The starting design is a 93-residue minibinder with four helices, modelled against a hemerythrin-like domain-containing protein from Pseudomonadota.

Target: MNTATLEPTTSPATPGAPVREFPPVPDLQWSEALQTGDARMDATHQEMVEMLARLRALPPEQQLEPYRALLAHTTEHFAQEDRWMLASGFTADNCHSLQHQSVLDTLIAVEAHFHQGDRSIITRMAEALVEWLPLHAQSMDAGLAQHLQALQFDTQTETLPDPSRVRPASMSGCGSISCS

Starting binder: MARRRRLSRREIVREEYEVLMEFFRRMKRAGDDPEERRRIFEEALRRFMEVAERLEDFDEEAYREFLGSLDEKDSPSHSFFGFFALQEMRRRR

Folding the sequences together gives this model.
């Protein structure tokens, strides 16, 4: 018995899931509302917005290589913020870094599904990213930027003038019961 | 048929969080095994969608509004996986 319940219920005429038209998610445009106040962080977010726009302008069969570029960019962006969090008093498994991990794991899984025949999955993932990125930038990243500014942490050199000012930190307002 | 108890918004946040924490734990144990990571992702997405559909007044527009209203300080992991799960729920209908 195969996992036939993964297919549409009434009329899958061909192998592979049919592409469904949904109301399009509006394009994400860079704006000052997305700024966190840290120049390096904001530049990286703007690059991501531009990469998402270019990716979404392509038909699905042309999205794989731009998607890989987006994945690589996102990986480095999250690693950059994770280093900053560690240097500024967060533990390695804080709520912000856990969300980074969730996003990266999901993006990697999407590529595997693309290779297995789900040719619209990158399009669907890009729509989710367009909806998620502003929320993330305006909340967790903005909070990190304010924390770094309070410590005078220089994101360009990844240094701070007085390491003794660093105290244990946590991402305020994480909804997790176990997140510290 | 109502097979499962409907959930309040607070209960949805808690249930979805539990799915995500199990996902993180299993992904960490899987290391860089691509087939195991794929299976873990598929199971997590399925469970997440099952929880999301139990929202007390669920429809897709209500769930999108729920996700957009989450303060990431209160539910940092939900918005990303939630938006992707919403796209997957729409594809299956």
């Amino acid at each position: 018995m195969n996992t036939a319940t993964l297919e549409p219920t009434t009329s899958p005429a061909t192998p592979g899931a049919p592409v469904r038209e949904f109301p399009p998610v509006p394009d994400l445009q860079w704006s000052e509302a997305l700024q966190t106040g840290d120049a390096r962080m904001d530049a990286t977010h703007q690059e991501m917005v531009e990469m998402l726009a270019r990716l979404r302008a392509l038909p699905p069969e042309q999205q794989l290589e731009p998607y890989r570029a987006l994945l690589a960019h996102t990986t480095e962006h999250f690693a950059q913020e994770d280093r900053w969090m560690l240097a500024s008093g967060f533990t390695a498994d804080n709520c912000h870094s856990l969300q980074h991990q969730s996003v990266l794991d999901t993006l990697i899984a999407v590529e595997a599904h693309f290779h297995q025949g789900d040719r619209s999955i990158i399009t669907r993932m890009a729509e989710a990213l367009v909806e998620w990125l502003p929320l993330h930038a305006q909340s967790m990243d903005a909070g990190l930027a304010q924390h770094l500014q309070a410590l005078q942490f220089d994101t360009q050199t990844e240094t701070l003038p007085d390491p003794s000012r660093v105290r244990p930190a946590s991402m305020s307002g994480c909804g997790s019961i176990s997140c510290s | 048929m109502a097979r499962r108890r409907r959930l309040s918004r607070r209960e949805i946040v808690r249930e979805e969080y539990e799915v995500l924490m199990e996902f993180f734990r299993r992904m960490k144990r899987a290391g860089d095994d691509p087939e195991e990571r794929r299976r873990i992702f598929e199971e997590a997405l399925r469970r997440f969608m099952e929880v999301a559909e139990r929202l007390e007044d669920f429809d897709e527009e209500a769930y999108r509004e729920f996700l957009g209203s989450l303060d990431e300080k209160d539910s940092p992991s939900h918005s990303f996986f939630g938006f992707f799960a919403l796209q997957e729920m729409r594809r299956r209908r």

Every structure here is predicted, and every verdict on binding is computed from those structures rather than measured.

Binder helix 4 lays F80, F83 and F84 across a largely hydrophobic target surface that includes V103, M125, A128 and W132, while its E88 pairs with target R124. Helices 1 and 2 follow the target helix from L98 to H113. Helix 3 reaches target E131 and S139, and the loop around C174.

Each trial applies one or more swaps to the template, meaning the best design so far. Swaps always refer to binder residues.

## Trial 1: K73G

Were the binder to take on K73G, the predicted result would be a large loss of binding. K73, near the end of helix 3, rests against target G173 and makes a backbone hydrogen bond with G175. The glycine variant cannot be placed reliably on the target. Glycine could still make that bond, so the likelier costs are the missing side chain and a floppier helix end.

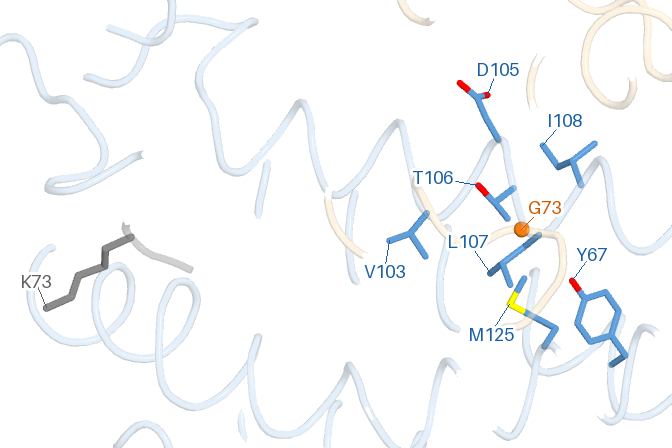
K73G overlaid on the template's pose, with the old side chain in gray, the new in orange, and target residues including V103, D105 and T106 in blue. Only one of the repeated predictions is pictured each time, with dashes for its possible hydrogen bonds; only those that persist from model to model count as bonds in the text.

## Trial 2: F41Y

F41Y probably makes a much worse binder, going by the prediction. F41 on helix 2 sits against target T106, A109 and H113, and with tyrosine no dependable pose emerges. The only addition is a hydroxyl, which suggests that the ring tip has either no spare room or no partner for a polar group.

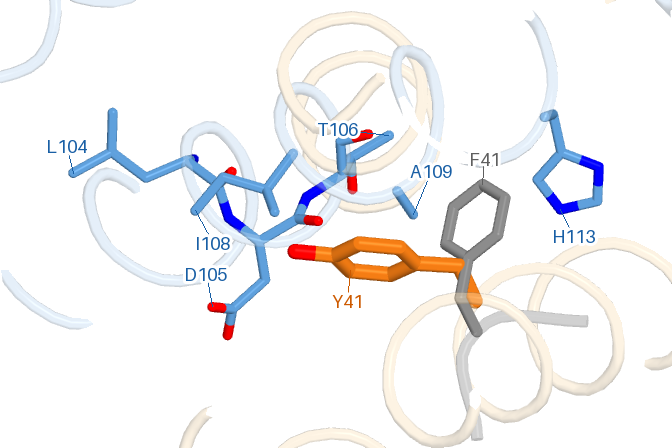
F41Y overlaid on the template's pose, with target T106, A109 and H113.

## Trial 3: Q87W

What Q87W does to predicted binding is weaken it sharply. Q87 on helix 4 lies against target R124, whereas the tryptophan variant has no clear placement. An indole can stack well with arginine, but here it may be too bulky for a polar spot that accommodates a flexible amide.

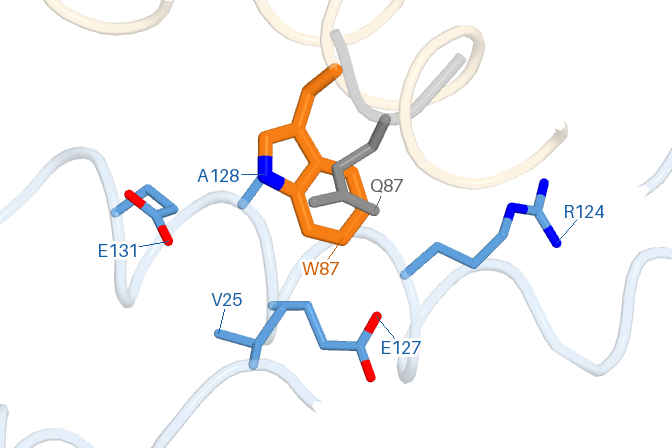
Q87W with target V25, R124, E127, A128 and E131.

## Trial 4: R14V/S79L

Taken as a pair, R14V/S79L appears to strongly disfavor binding in the model. R14 on helix 1 only grazes target I177, and S79 on helix 4 brushes target Q99, W132 and L135. Light as those contacts are, the pose becomes uncertain. Leucine may crowd a space sized for serine, or valine may weaken helix 1, and this trial cannot separate the two.

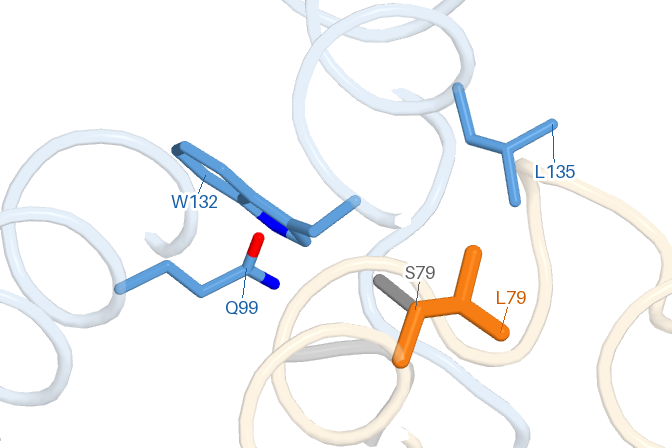
S79L with target Q99, W132 and L135.

## Trial 5: L20A/H78Q

Against this target, L20A/H78Q is computed to be very unfavorable. L20 on helix 1 has marginal contact with target S102, as does the loop residue H78 with target Q99. The variant finds no convincing pose, which the loss of such faint contacts does not explain. The starting design is still the template.

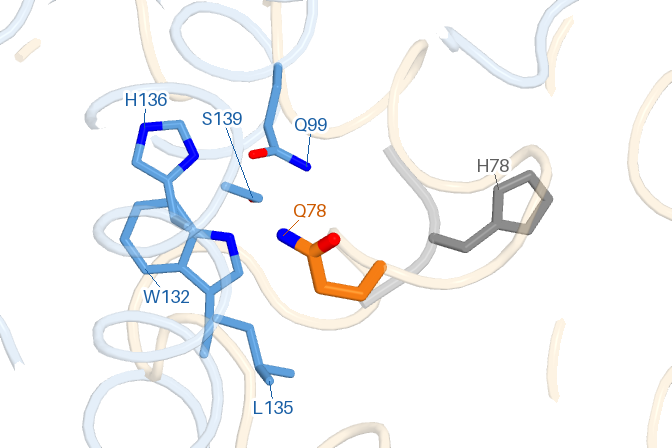
H78Q overlaid on the template's pose, with target Q99, W132, L135, H136 and S139.

## Trial 6: G68R/D71A

With G68R/D71A, this binder is predicted to grip the target better. Both positions are on helix 3, where G68 hardly reaches target L135 and D71 has no lasting contact. Now R68 forms a salt bridge with target E131, and both new side chains lean on L135. The A71 backbone also hydrogen-bonds to target S139. Elsewhere, binder S75 meets target C174, while binder R37 loses its salt bridge to target D105.

Better cover for L135, complementary charge near E131 and a steadier helix are all plausible reasons, though neither swap can take the credit alone. This variant becomes the template.

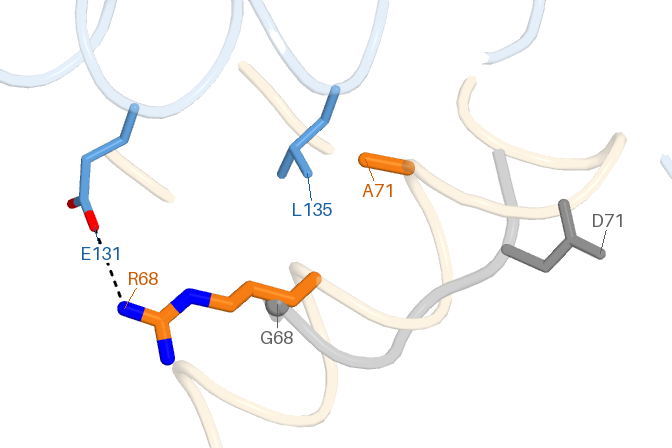
G68R/D71A with target E131 and L135.

## Trial 7: F24L

Were the template to take on F24L, the expected result would be an improvement in binding. In the template, F24 on helix 1 contacts target Q101 and S102. Leucine keeps both and adds D105. Binder L20 also settles against target S102 and binder S79 hydrogen-bonds to target Q99, although binder R14 leaves target I177.

A smaller, still hydrophobic side chain seems to let the helices fit together more closely. F24L is carried forward, so the template is now F24L/G68R/D71A.

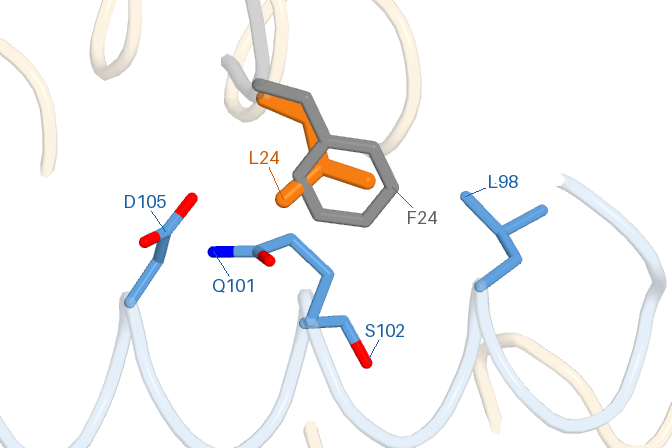
F24L with target L98, Q101, S102 and D105.

## Trial 8: Y17W/F41I

The prediction marks Y17W/F41I as probably a far worse binder. In the template, Y17 on helix 1 touches target I177, and F41 lies across target T106, A109 and H113. Neither replacement keeps a stable contact, and the binder shifts. Binder L24, E35 and R38 lose their contacts with target D105, Q116 and A112, respectively.

Isoleucine lacks the reach and flat face of phenylalanine. Given trial 2, position 41 is a reasonable suspect, but the larger ring at 17 may also contribute.

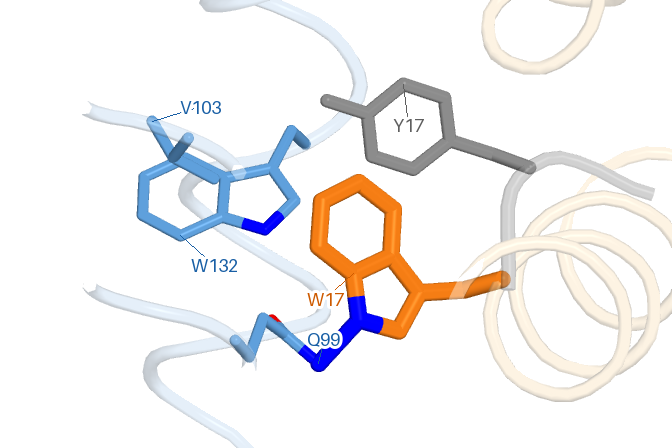
Y17W with the template overlaid on the new pose, showing target Q99, V103 and W132.

## Trial 9: A71L/F83Y

What A71L/F83Y does to modelled binding is weaken it greatly. A71 sits against target L135, yet the larger leucine only skims it. F83 on helix 4 contacts target A128, E131, W132 and L135, and tyrosine retains just E131 and W132. The pose moves, and binder S77 loses its backbone hydrogen bond to target S102. From this pair alone, added bulk at either position could be displacing the binder.

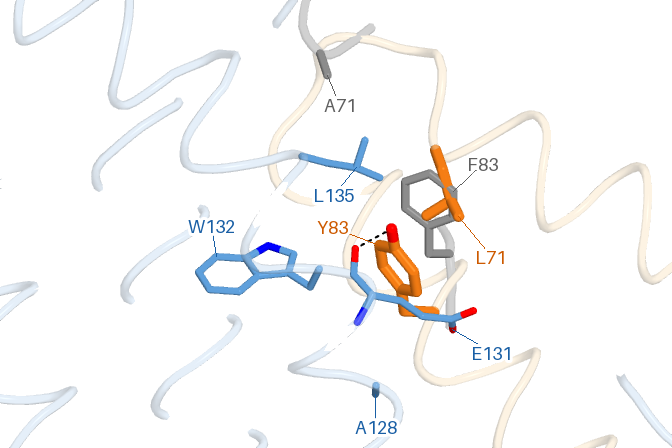
A71L/F83Y with target A128, E131, W132 and L135.

## Trial 10: E53R/F83Y

Taken together, E53R/F83Y appears to be binding-neutral in the prediction. Position 53 on helix 2 has no regular target contact before or after. This time Y83 keeps all the neighbors of F83. Binder P76 gains contact with target C95, and H78 a backbone hydrogen bond to target Q99. In exchange, binder A71 leaves target L135, and S77 leaves target L98 and S102.

Tyrosine can evidently fit at 83, which points to A71L, alone or in combination, as the likely problem in trial 9. The template stays as it is.

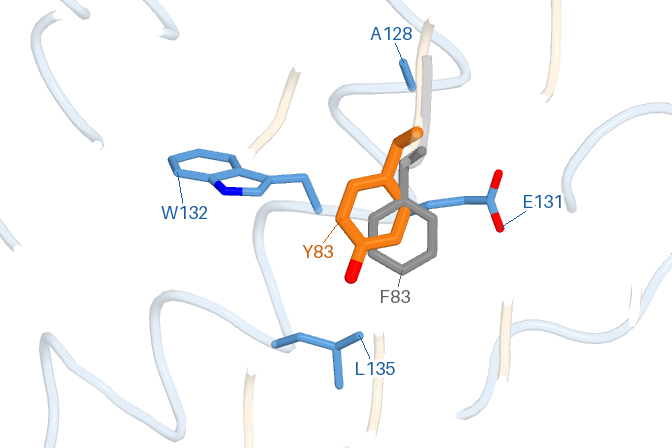
F83Y with target A128, E131, W132 and L135.

## Trial 11: E88R/R93A

For this target, E88R/R93A is predicted to be highly unfavorable. E88 on helix 4 makes the salt bridge to target R124, while the terminal R93 has no consistent partner. The variant has no trustworthy pose. Charge reversal is the likelier cause, since it would put another positive group by R124, where binder R91 already sits, but E88R is not tested alone.

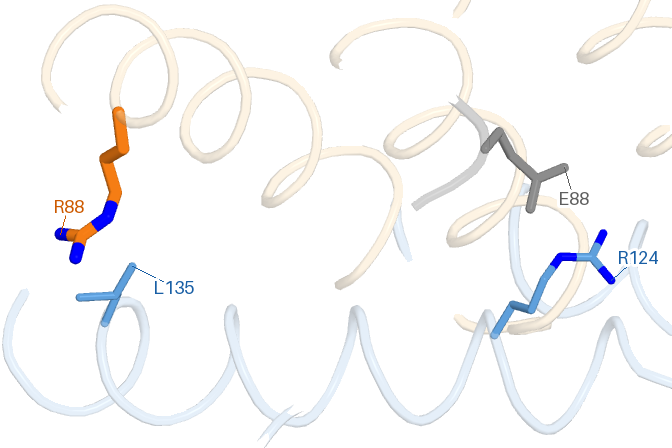
E88R overlaid on the template's pose, with target R124 and L135.

## Trial 12: M27H/S75T

With M27H/S75T, the binder is expected to grip the target about the same. Histidine at 27, on helix 1, rests on target D105 just as methionine does. In the binder's loop, S75 glances off target G173 and C174, and threonine trades these for equally light contact with C95, Q99 and M140. Both positions seem to have some latitude, but neither swap is kept.

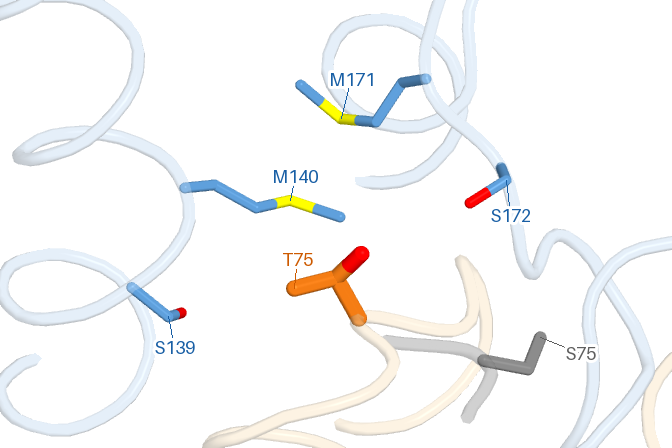
S75T with the template overlaid on the new pose, showing target S139, M140, M171 and S172.

## Trial 13: F84D/R90N

Were the binder to take on F84D/R90N, the computed result would be a severe loss of binding. On helix 4, F84 nestles among target I121, R124, M125 and A128, while R90 lies against target F22 and hydrogen-bonds to the P23 backbone. The variant cannot be positioned with any certainty.

Aspartate probably pays heavily for bringing charge into a mostly nonpolar patch, even with R124 nearby. The shorter asparagine may also fail to reach the target loop.

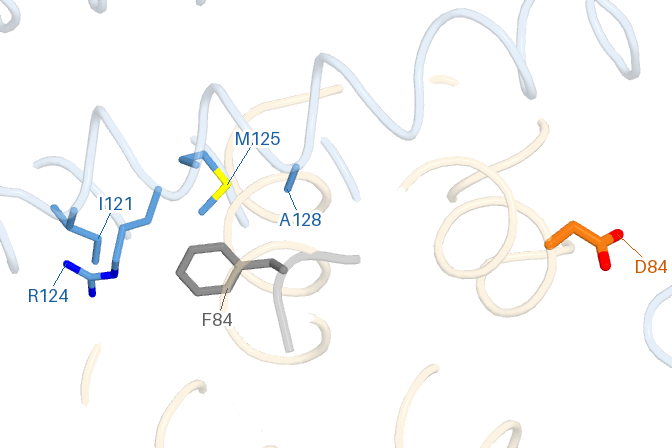
F84D overlaid on the template's pose, with target I121, R124, M125 and A128.

## Trial 14: D74P/S79A

D74P/S79A is probably a much poorer binder, as modelled. D74 at the end of helix 3 shares a backbone hydrogen bond with target C174, and S79 hydrogen-bonds to target Q99. Neither new residue holds a contact, and the binder adopts a different pose. Proline restricts the backbone and removes its NH, while alanine lacks serine's hydroxyl, so either swap could be responsible.

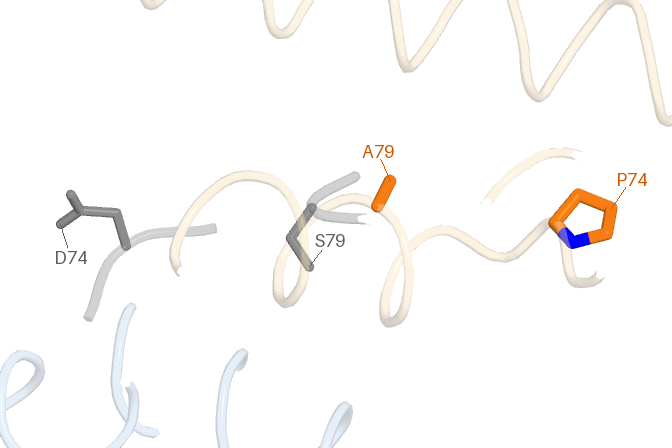
D74P/S79A with the template overlaid on the new pose and no target residue near enough to draw.

## Trial 15: L24N/E88L

What L24N/E88L does to predicted binding is weaken it substantially. L24 spans target Q101, S102 and D105, whereas asparagine offers only a hydrogen bond to S102. L88 cannot form the salt bridge and scarcely meets target R124. As the pose shifts, binder R37 regains its salt bridge to target D105, but R37, R38 and S77 lose contact with target I108, A112 and L98, respectively.

The new polar bonds apparently do not repay the lost packing and charge pairing, though each swap's share is unknown.

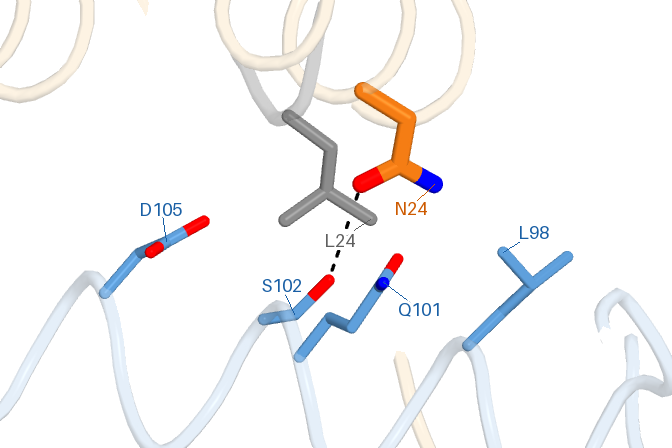
L24N with target L98, Q101, S102 and D105.

## The best design and what the target wants

The best design overall is F24L/G68R/D71A, which ranks far above the start in predicted binding and has a confidently modelled interface.

Final binder: MARRRRLSRREIVREEYEVLMEFLRRMKRAGDDPEERRRIFEEALRRFMEVAERLEDFDEEAYREFLRSLAEKDSPSHSFFGFFALQEMRRRR

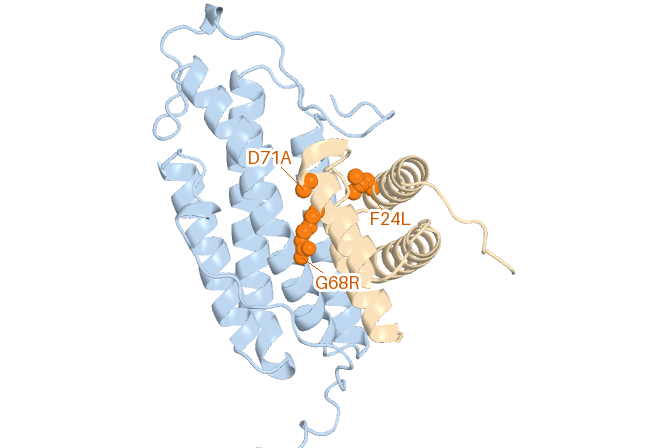
The whole final complex, with the target in pale blue, the binder in pale orange and the side chains changed by F24L/G68R/D71A as orange spheres.

The predictions favor an aromatic face on helix 4, with F80, F83 and F84 covering the target surface around M125, A128 and W132. Tyrosine can be tolerated at 83, and the case for F80 rests on its contacts alone. Along the other target helix, they favor phenylalanine over tyrosine at binder position 41, and leucine over phenylalanine at 24. On helix 3, they favor R68 and A71 together against target L135. In the final model, the salt bridge to target E131 comes from binder R64 and no longer from R68.

Around that core, the favored design keeps E88 opposite target R124, a small hydrogen-bonding S79 by target Q99, and the original K73 and D74 beside the target's C174 loop. The predictions argue directly against glycine at 73, tyrosine at 41 and tryptophan at 87. Less certainly, because the evidence comes from paired swaps, they also argue against extra bulk at 71 or 79, proline at 74, a short polar side chain at 24, an acid at 84 and losing the acid at 88.